Q: What is the target, and where does the binder sit?

A: It is a DUF3892 domain-containing protein from Chloroflexota, possibly just one domain of it. The site combines strand residues near the N-terminus and in the middle of the chain with nearby loops. All structures and binding effects here are computed, not measured.

Q: The target sequence is: MGTKKLDGLVEAVRYGPDGDIVAVRMYERRGPTYSDSKIISREELVKRLKKGQTIVAGERKMYLASTFQVRFPIRLAGEKGREKLVTTQETPPPHDQLDGVPVF

The starting binder, a nanobody numbered sequentially along its chain, is: EVQLVESGGGLVQAGGSLRLSCAASGSTFRINAMGWYRQAPGKQRVVVASIDSDGVTLYSNSVKGRFTISRDNAKNTVYLQMNSLKPEDTAVYYCWLILDNLTLYWGQGTQVTVSS

Folding the sequences together gives this model.
């Protein structure tokens, strides 16, 4: 049995013309609290996931400051150098696919 | 500190069903989301289902339509109804939960074995 604080929460995603993610908007853990939302590149998101960070898809709750709703984890799928960013896909899709995450 | 108690695993023939349960206790924070992940021998863990505090569910594509996640908020318990089981569903199943303070907890796991 174990425990860990989440490292980040992605609330929105932007896809580029080739179908892969170009950026996400996410909140980051800073000690016991979370930052304001920031735009993070695909490259940086992948780097954090490879470092073992726990990053989820979710949203900020409108009624309570600093309160979030977690939806589903974000992970890398596929072979090294060809990984895709996914939520629900067990096998790698042709392009990044964060099902359930709003586009911005 | 949160305590998680998992139950319901076992051996079942392909096509059969199992119901997993996981009871949570010991938290003063509300439970934000609960779910299940599984890990087969030699494989990475995969989250198979989640249910949030609004009752919204998400499933991995490999189990969608066969597994149903539910929660009983009065008992702080999450269930996974597993129907139409296949040998590839063989794994250790772990319950997990996330509290409103964004702390993740996971249990010790329960073995599910599906024979052909």
């Amino acid at each position: 049995m174990g425990t860990k604080k989440l490292d980040g929460l992605v609330e929105a995603v932007r896809y580029g013309p080739d179908g892969d993610i170009v950026a996400v908007r996410m909140y980051e853990r800073r000690g016991p609290t979370y930052s304001d939302s920031k735009i993070i590149s695909r490259e940086e998101l992948v780097k954090r996931l490879k470092k073992g960070q726990t990053i989820v898809a979710g949203e900020r709750k409108m009624y309570l400051a600093s309160t979030f709703q977690v939806r589903f984890p974000i992970r890398l799928a596929g072979e090294k150098g060809r990984e895709k960013l996914v939520t629900t896909q067990e096998t790698p899709p042709p392009h990044d696919q964060l099902d359930g995450v709003p586009v911005f | 500190e949160v305590q998680l108690v998992e139950s319901g695993g076992g051996l079942v023939q392909a096509g059969g069903s199992l119901r997993l349960s996981c009871a949570a206790s010991g938290s003063t924070f509300r439970i934000n989301a609960m779910g299940w992940y599984r890990q087969a021998p030699g494989k990475q863990r995969v989250v198979v289902a989640s249910i949030d505090s609004d009752g919204v569910t998400l499933y991995s594509n490999s189990v969608k339509g066969r597994f149903t996640i539910s929660r009983d908020n009065a008992k702080n318990t999450v269930y996974l109804q597993m129907n139409s089981l296949k040998p590839e569903d063989t794994a250790v199943y772990y319950c997990w939960l996330i509290l409103d303070n964004l702390t993740l907890y996971w249990g010790q796991g329960t073995q599910v074995t599906v024979s052909s």

How do they meet?

A: The binder's CDR3 runs along target G2 to L6, CDR1 and CDR2 meet target F68 to F72, and the framework reaches target T88 to E90. This design is the first reference.

Q: What does T103→V + Y105→L, both in CDR3, do?

A: The prediction is essentially unchanged. Valine, like threonine, only grazes target T3 to K5, and leucine takes over tyrosine's packing against target T3, suggesting that an aromatic ring is dispensable there. The reference stays.

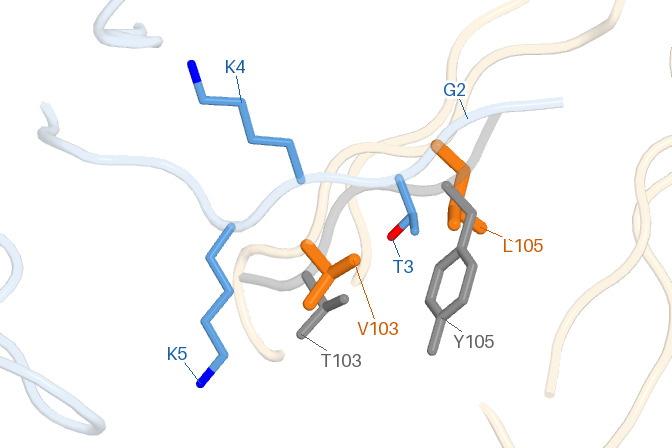
Binder T103→V + Y105→L is shown beside target G2 to K5, with old side chains gray, new ones orange and target residues blue. Throughout, dashed lines are the polar contacts of just the one model drawn; some don't hold up in repeat predictions, and the text doesn't count them.

Q: And L102→P + Y105→D in CDR3?

A: This candidate comes out behind in the prediction. Proline keeps the backbone hydrogen bond to target L6 but loses leucine's packing on target F68. Aspartate adds a hydrogen bond to target T3, while binder N32 lets go of target Q69. The lost contacts may outweigh the gains.

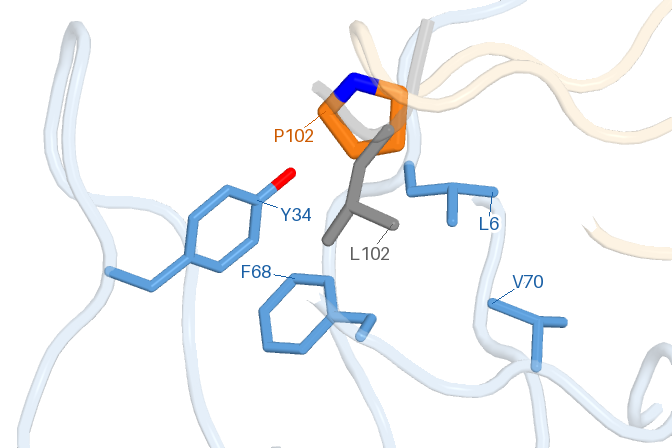
Binder L102→P is shown with target L6, Y34, F68 and V70.

Q: What about N32→D in CDR1 + L104→V in CDR3?

A: The pair is predicted to destabilize the complex greatly, and no reliable pose emerges. N32 hydrogen-bonds to target Q69 and the backbone of F68 and V70, and aspartate lacks its donor amide group. L104 pairs its backbone with target T3 and K4. Either substitution could be responsible.

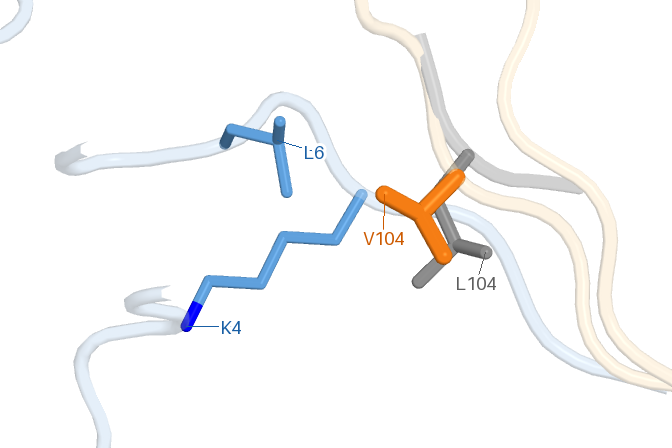
Binder L104→V is shown with target K4 and L6.

Q: How does V56→N in CDR2 + N101→D in CDR3 fare?

A: It comes out level in the prediction, so the reference stands. Position 56 only skims target R71 either way. N101 has no lasting contact, whereas aspartate forms a salt bridge and a backbone hydrogen bond with target K5. Exposed charge pairs often gain little over contact with water, which may apply here.

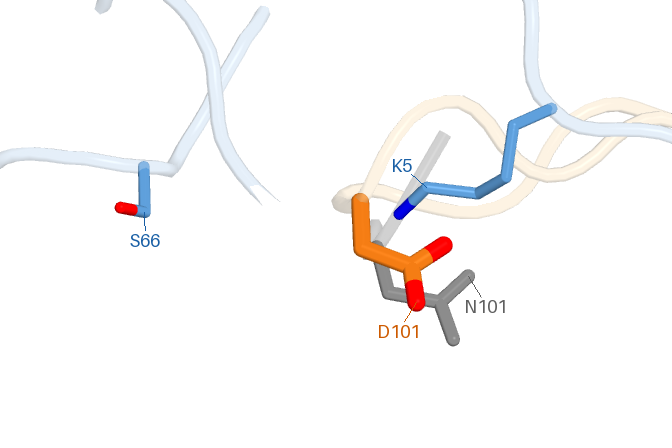
Binder N101→D is shown with target K5 and S66.

Q: What happens with N32→A + L104→Y?

A: It falls far behind in the prediction, without a dependable pose. Alanine cannot make N32's side-chain hydrogen bonds, and tyrosine adds bulk where the binder's backbone meets target K4. Their effects cannot be separated.

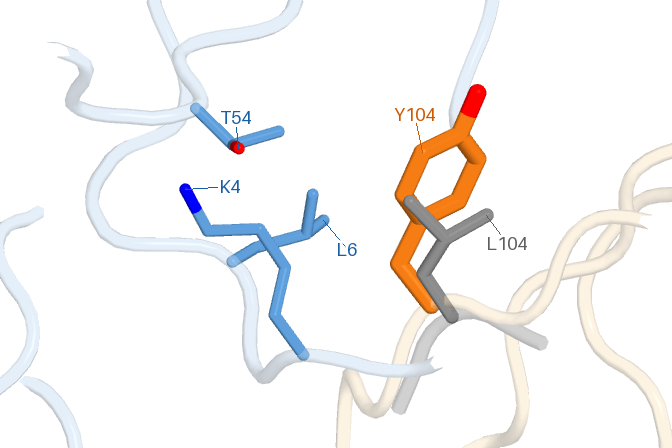
Binder L104→Y is shown with target K4, L6 and T54.

Q: And D54→S in CDR2 + L104→M?

A: This is predicted to stabilize the complex and becomes the reference. Serine gives up the salt bridge to target R71, while methionine keeps the backbone bonds to target T3 and K4. Its flexible hydrophobic chain may fit better, but the contacts do not explain the gain.

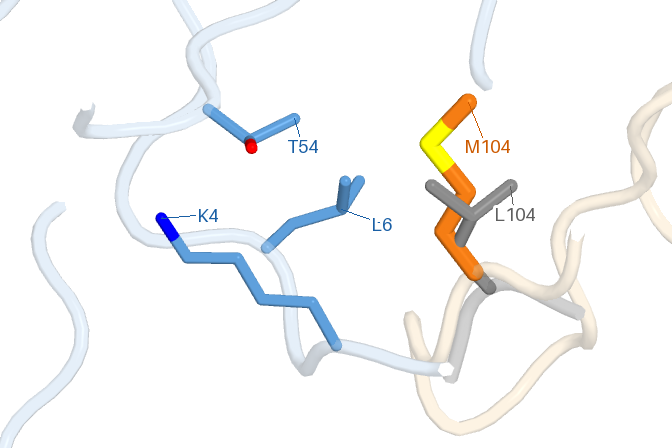
Binder L104→M is shown with target K4, L6 and T54.

Q: What does L102→R + M104→E do?

A: The prediction puts it far behind, and its pose is uncertain. L102 normally rests against target L6, Y34 and F68, with M104 close by. Charged side chains probably pay heavily for shedding water beside this hydrophobic patch.

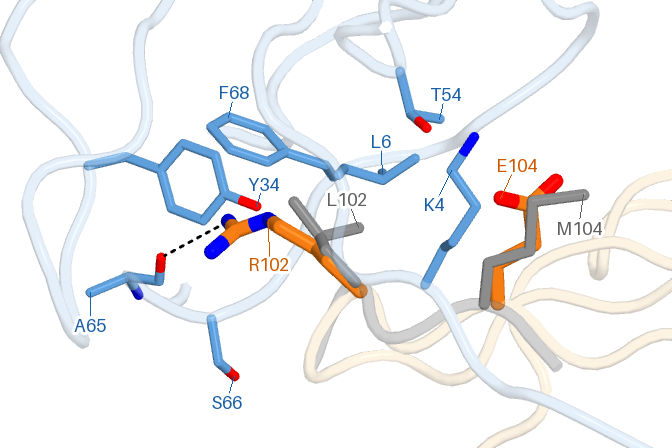
Binder L102→R + M104→E is shown with target K4, L6, Y34, T54 and F68.

Q: How about S50→H in CDR2 + L102→F?

A: Predicted stability is about the same, and the reference is kept. Phenylalanine preserves leucine's contacts and also reaches target V70, so the patch appears to accept a larger hydrophobe. Histidine still lies against target F72 but loses serine's hydrogen bond to the target R71 backbone. Gains and losses may cancel.

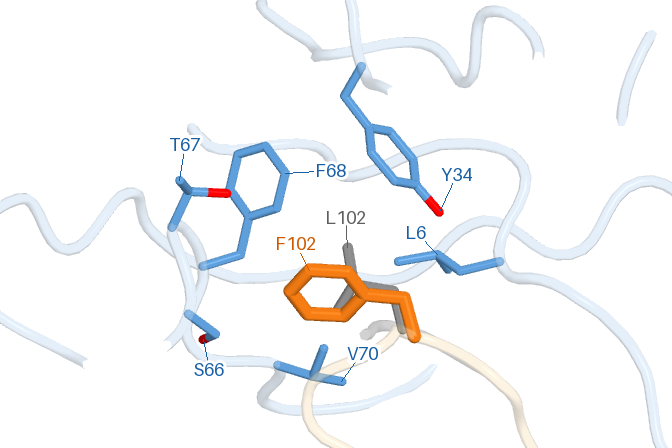
Binder L102→F is shown with target L6, Y34, F68 and V70.

Q: What follows from D52→T + L58→I, both in CDR2?

A: The candidate comes out ahead in the prediction and is the new reference, carrying D54→S + L104→M along. Threonine stays against target Q69 but drops the salt bridge to target R71. Isoleucine, like leucine, covers target R71 and F72. Both newcomers are β-branched, which suits strand conformations, though no added contact accounts for the improvement.

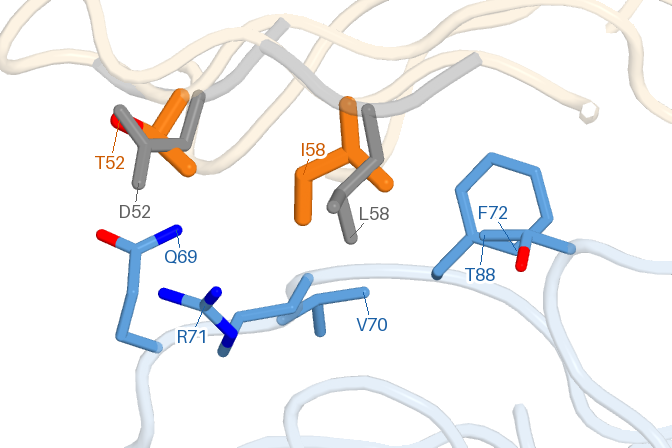
Binder D52→T + L58→I is shown with target Q69 to F72 and T88.

Q: And T52→D + T103→Y?

A: A large destabilization is predicted. Aspartate restores the salt bridge to target R71 and hydrogen-bonds to target Q69, while tyrosine settles against target K5. Binder N32, however, loses hydrogen bonds to target F68 and Q69. That may be the cost, but earlier references accommodate D52, so it cannot simply take the blame.

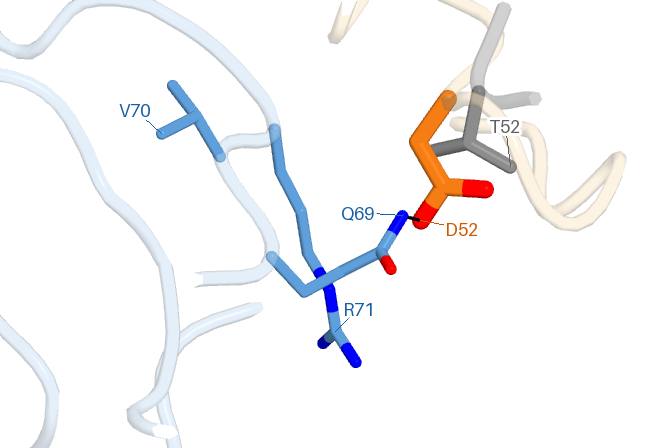
Binder T52→D is shown with target Q69, V70 and R71.

Q: What about Y59→L in CDR2 + L102→K?

A: It lands far behind in the prediction. Position 59 loses only a glancing contact with target T88. Lysine keeps the backbone bond to target L6 but none of leucine's hydrophobic packing, again suggesting that charge suits this patch poorly. Binder N32 also loses bonds to target Q69 and V70.

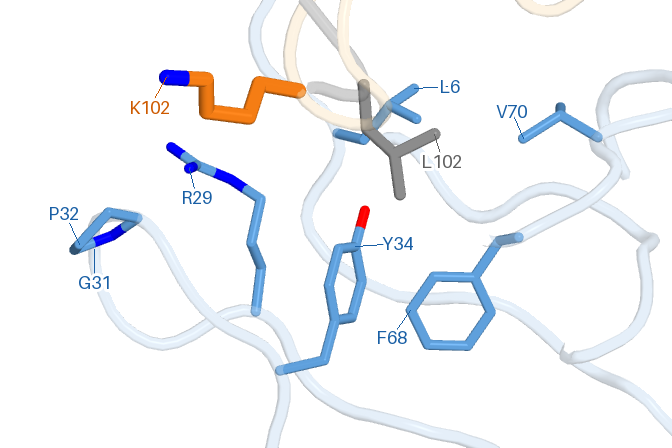
Binder L102→K is shown with target L6, Y34, F68 and V70.

Q: How does Y59→K + Y105→R compare?

A: These substitutions are predicted to destabilize the complex sharply. Lysine remains marginal at target T88, and arginine lies against target M1 and T3. Elsewhere, binder I58 leaves target R71 and binder S62 loses its hydrogen bond to target E90. Added positive charge may be unwelcome at a site rich in lysine and arginine.

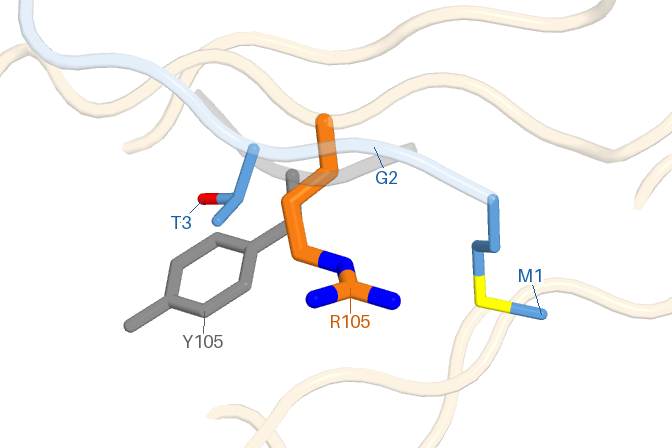
Binder Y105→R is shown with target M1, G2 and T3.

Q: And Y59→H + Y105→Q?

A: This pair comes out behind in the prediction. Histidine slips away from target T88, while glutamine still touches target T3. The contacts explain little; position 105 may prefer a less polar side chain, or Y59 may support the binder's own fold.

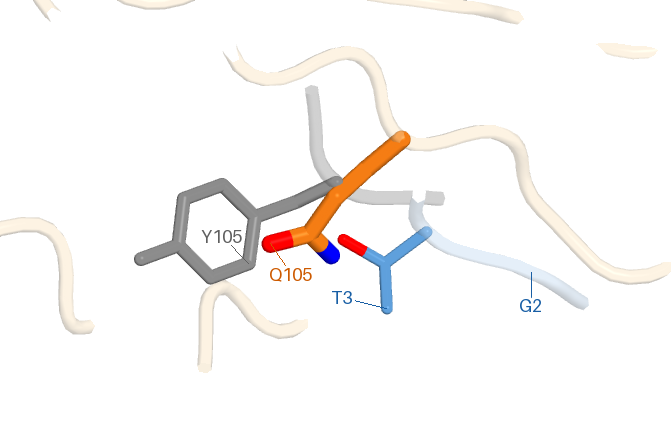
Binder Y105→Q is shown with target G2 and T3.

Q: What does A33→G in CDR1 + T52→S do?

A: The predicted complex is much less stable. Each substitution removes a methyl group near target Q69 and V70. Glycine, like alanine, hardly touches the target, serine loses threonine's packing on Q69, and binder N32 loosens its hold there too. A poorer fit or a floppier loop could be the cause.

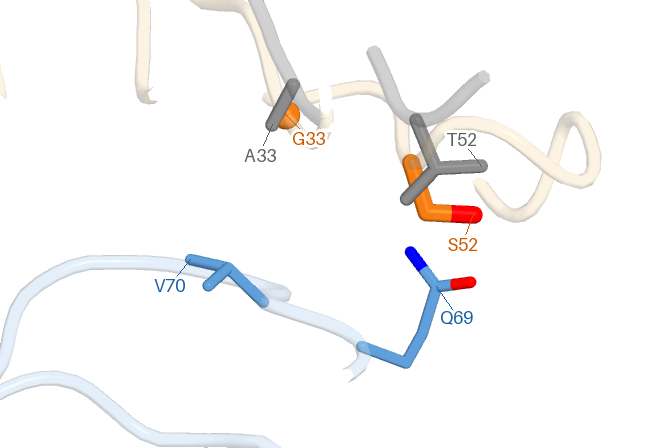
Binder A33→G + T52→S is shown with target Q69 and V70.

Q: What about N32→R + S53→I, in CDR1 and CDR2?

A: It comes out far behind in the prediction, with no trustworthy pose. Arginine is probably too long to reproduce asparagine's close bonding to target F68 to V70. Isoleucine also adds bulk where serine only brushes target Q69.

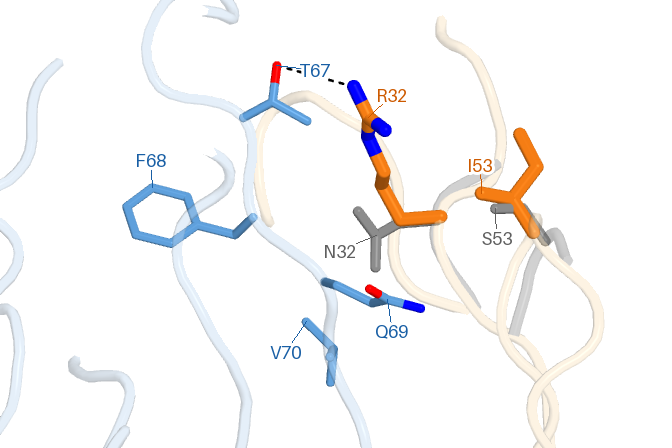
Binder N32→R + S53→I is shown with target T67 to V70.

Q: And T103→W + M104→Y?

A: The prediction shows strong destabilization. Tryptophan gains packing on target K4 and K5. Tyrosine keeps the backbone bonds but contacts target T54 in place of methionine's L6, and binder N32 loses hydrogen bonds to target F68 and Q69. The large rings may shift the whole binder.

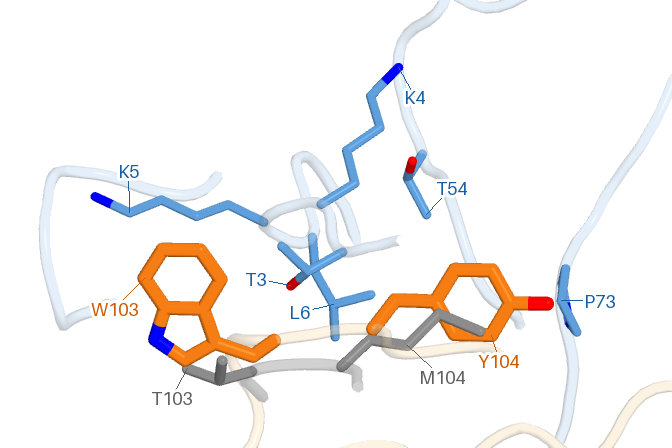
Binder T103→W + M104→Y is shown with target T3 to L6, T54 and P73.

Q: Which design is best overall?

A: The one carrying D52→T + D54→S + L58→I + L104→M. It comes out far ahead of the start in the prediction, with a confidently modelled interface. Its sequence is: EVQLVESGGGLVQAGGSLRLSCAASGSTFRINAMGWYRQAPGKQRVVVASITSSGVTIYSNSVKGRFTISRDNAKNTVYLQMNSLKPEDTAVYYCWLILDNLTMYWGQGTQVTVSS

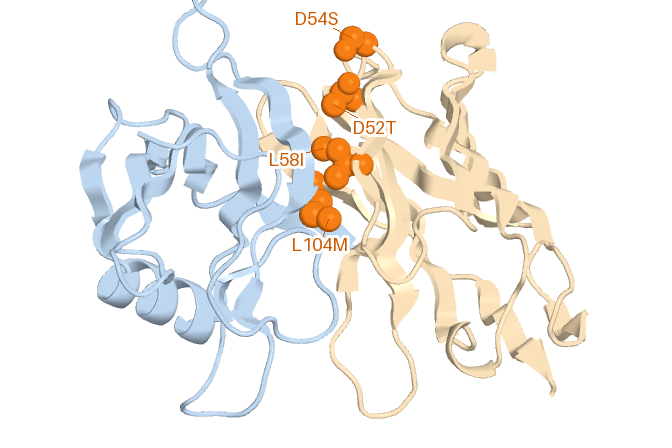
The final complex has the target in pale blue, the binder in pale orange and side chains that differ from the start as orange spheres.

Q: What does this target want from a binder?

A: The predictions favor a CDR3 that pairs its backbone with target G2 to L6 through binder positions 102, 104 and 106, and asparagine at 32 bonding to target F68 to V70. They favor leucine or phenylalanine at 102, methionine or leucine at 104, and tyrosine or leucine at 105. In CDR2, the preferred combination is T52, S54 and I58, without salt bridges to target R71. Binder V47 covers target F72 and P73, while binder R38 and S62 hold target E90.

The predictions disfavor replacing N32 or Y59, charge at 102, 104 or 105, large rings at 103 or 104, and shrinking 33 and 52 together. Because the substitutions all come in pairs, these preferences at single positions remain inferences.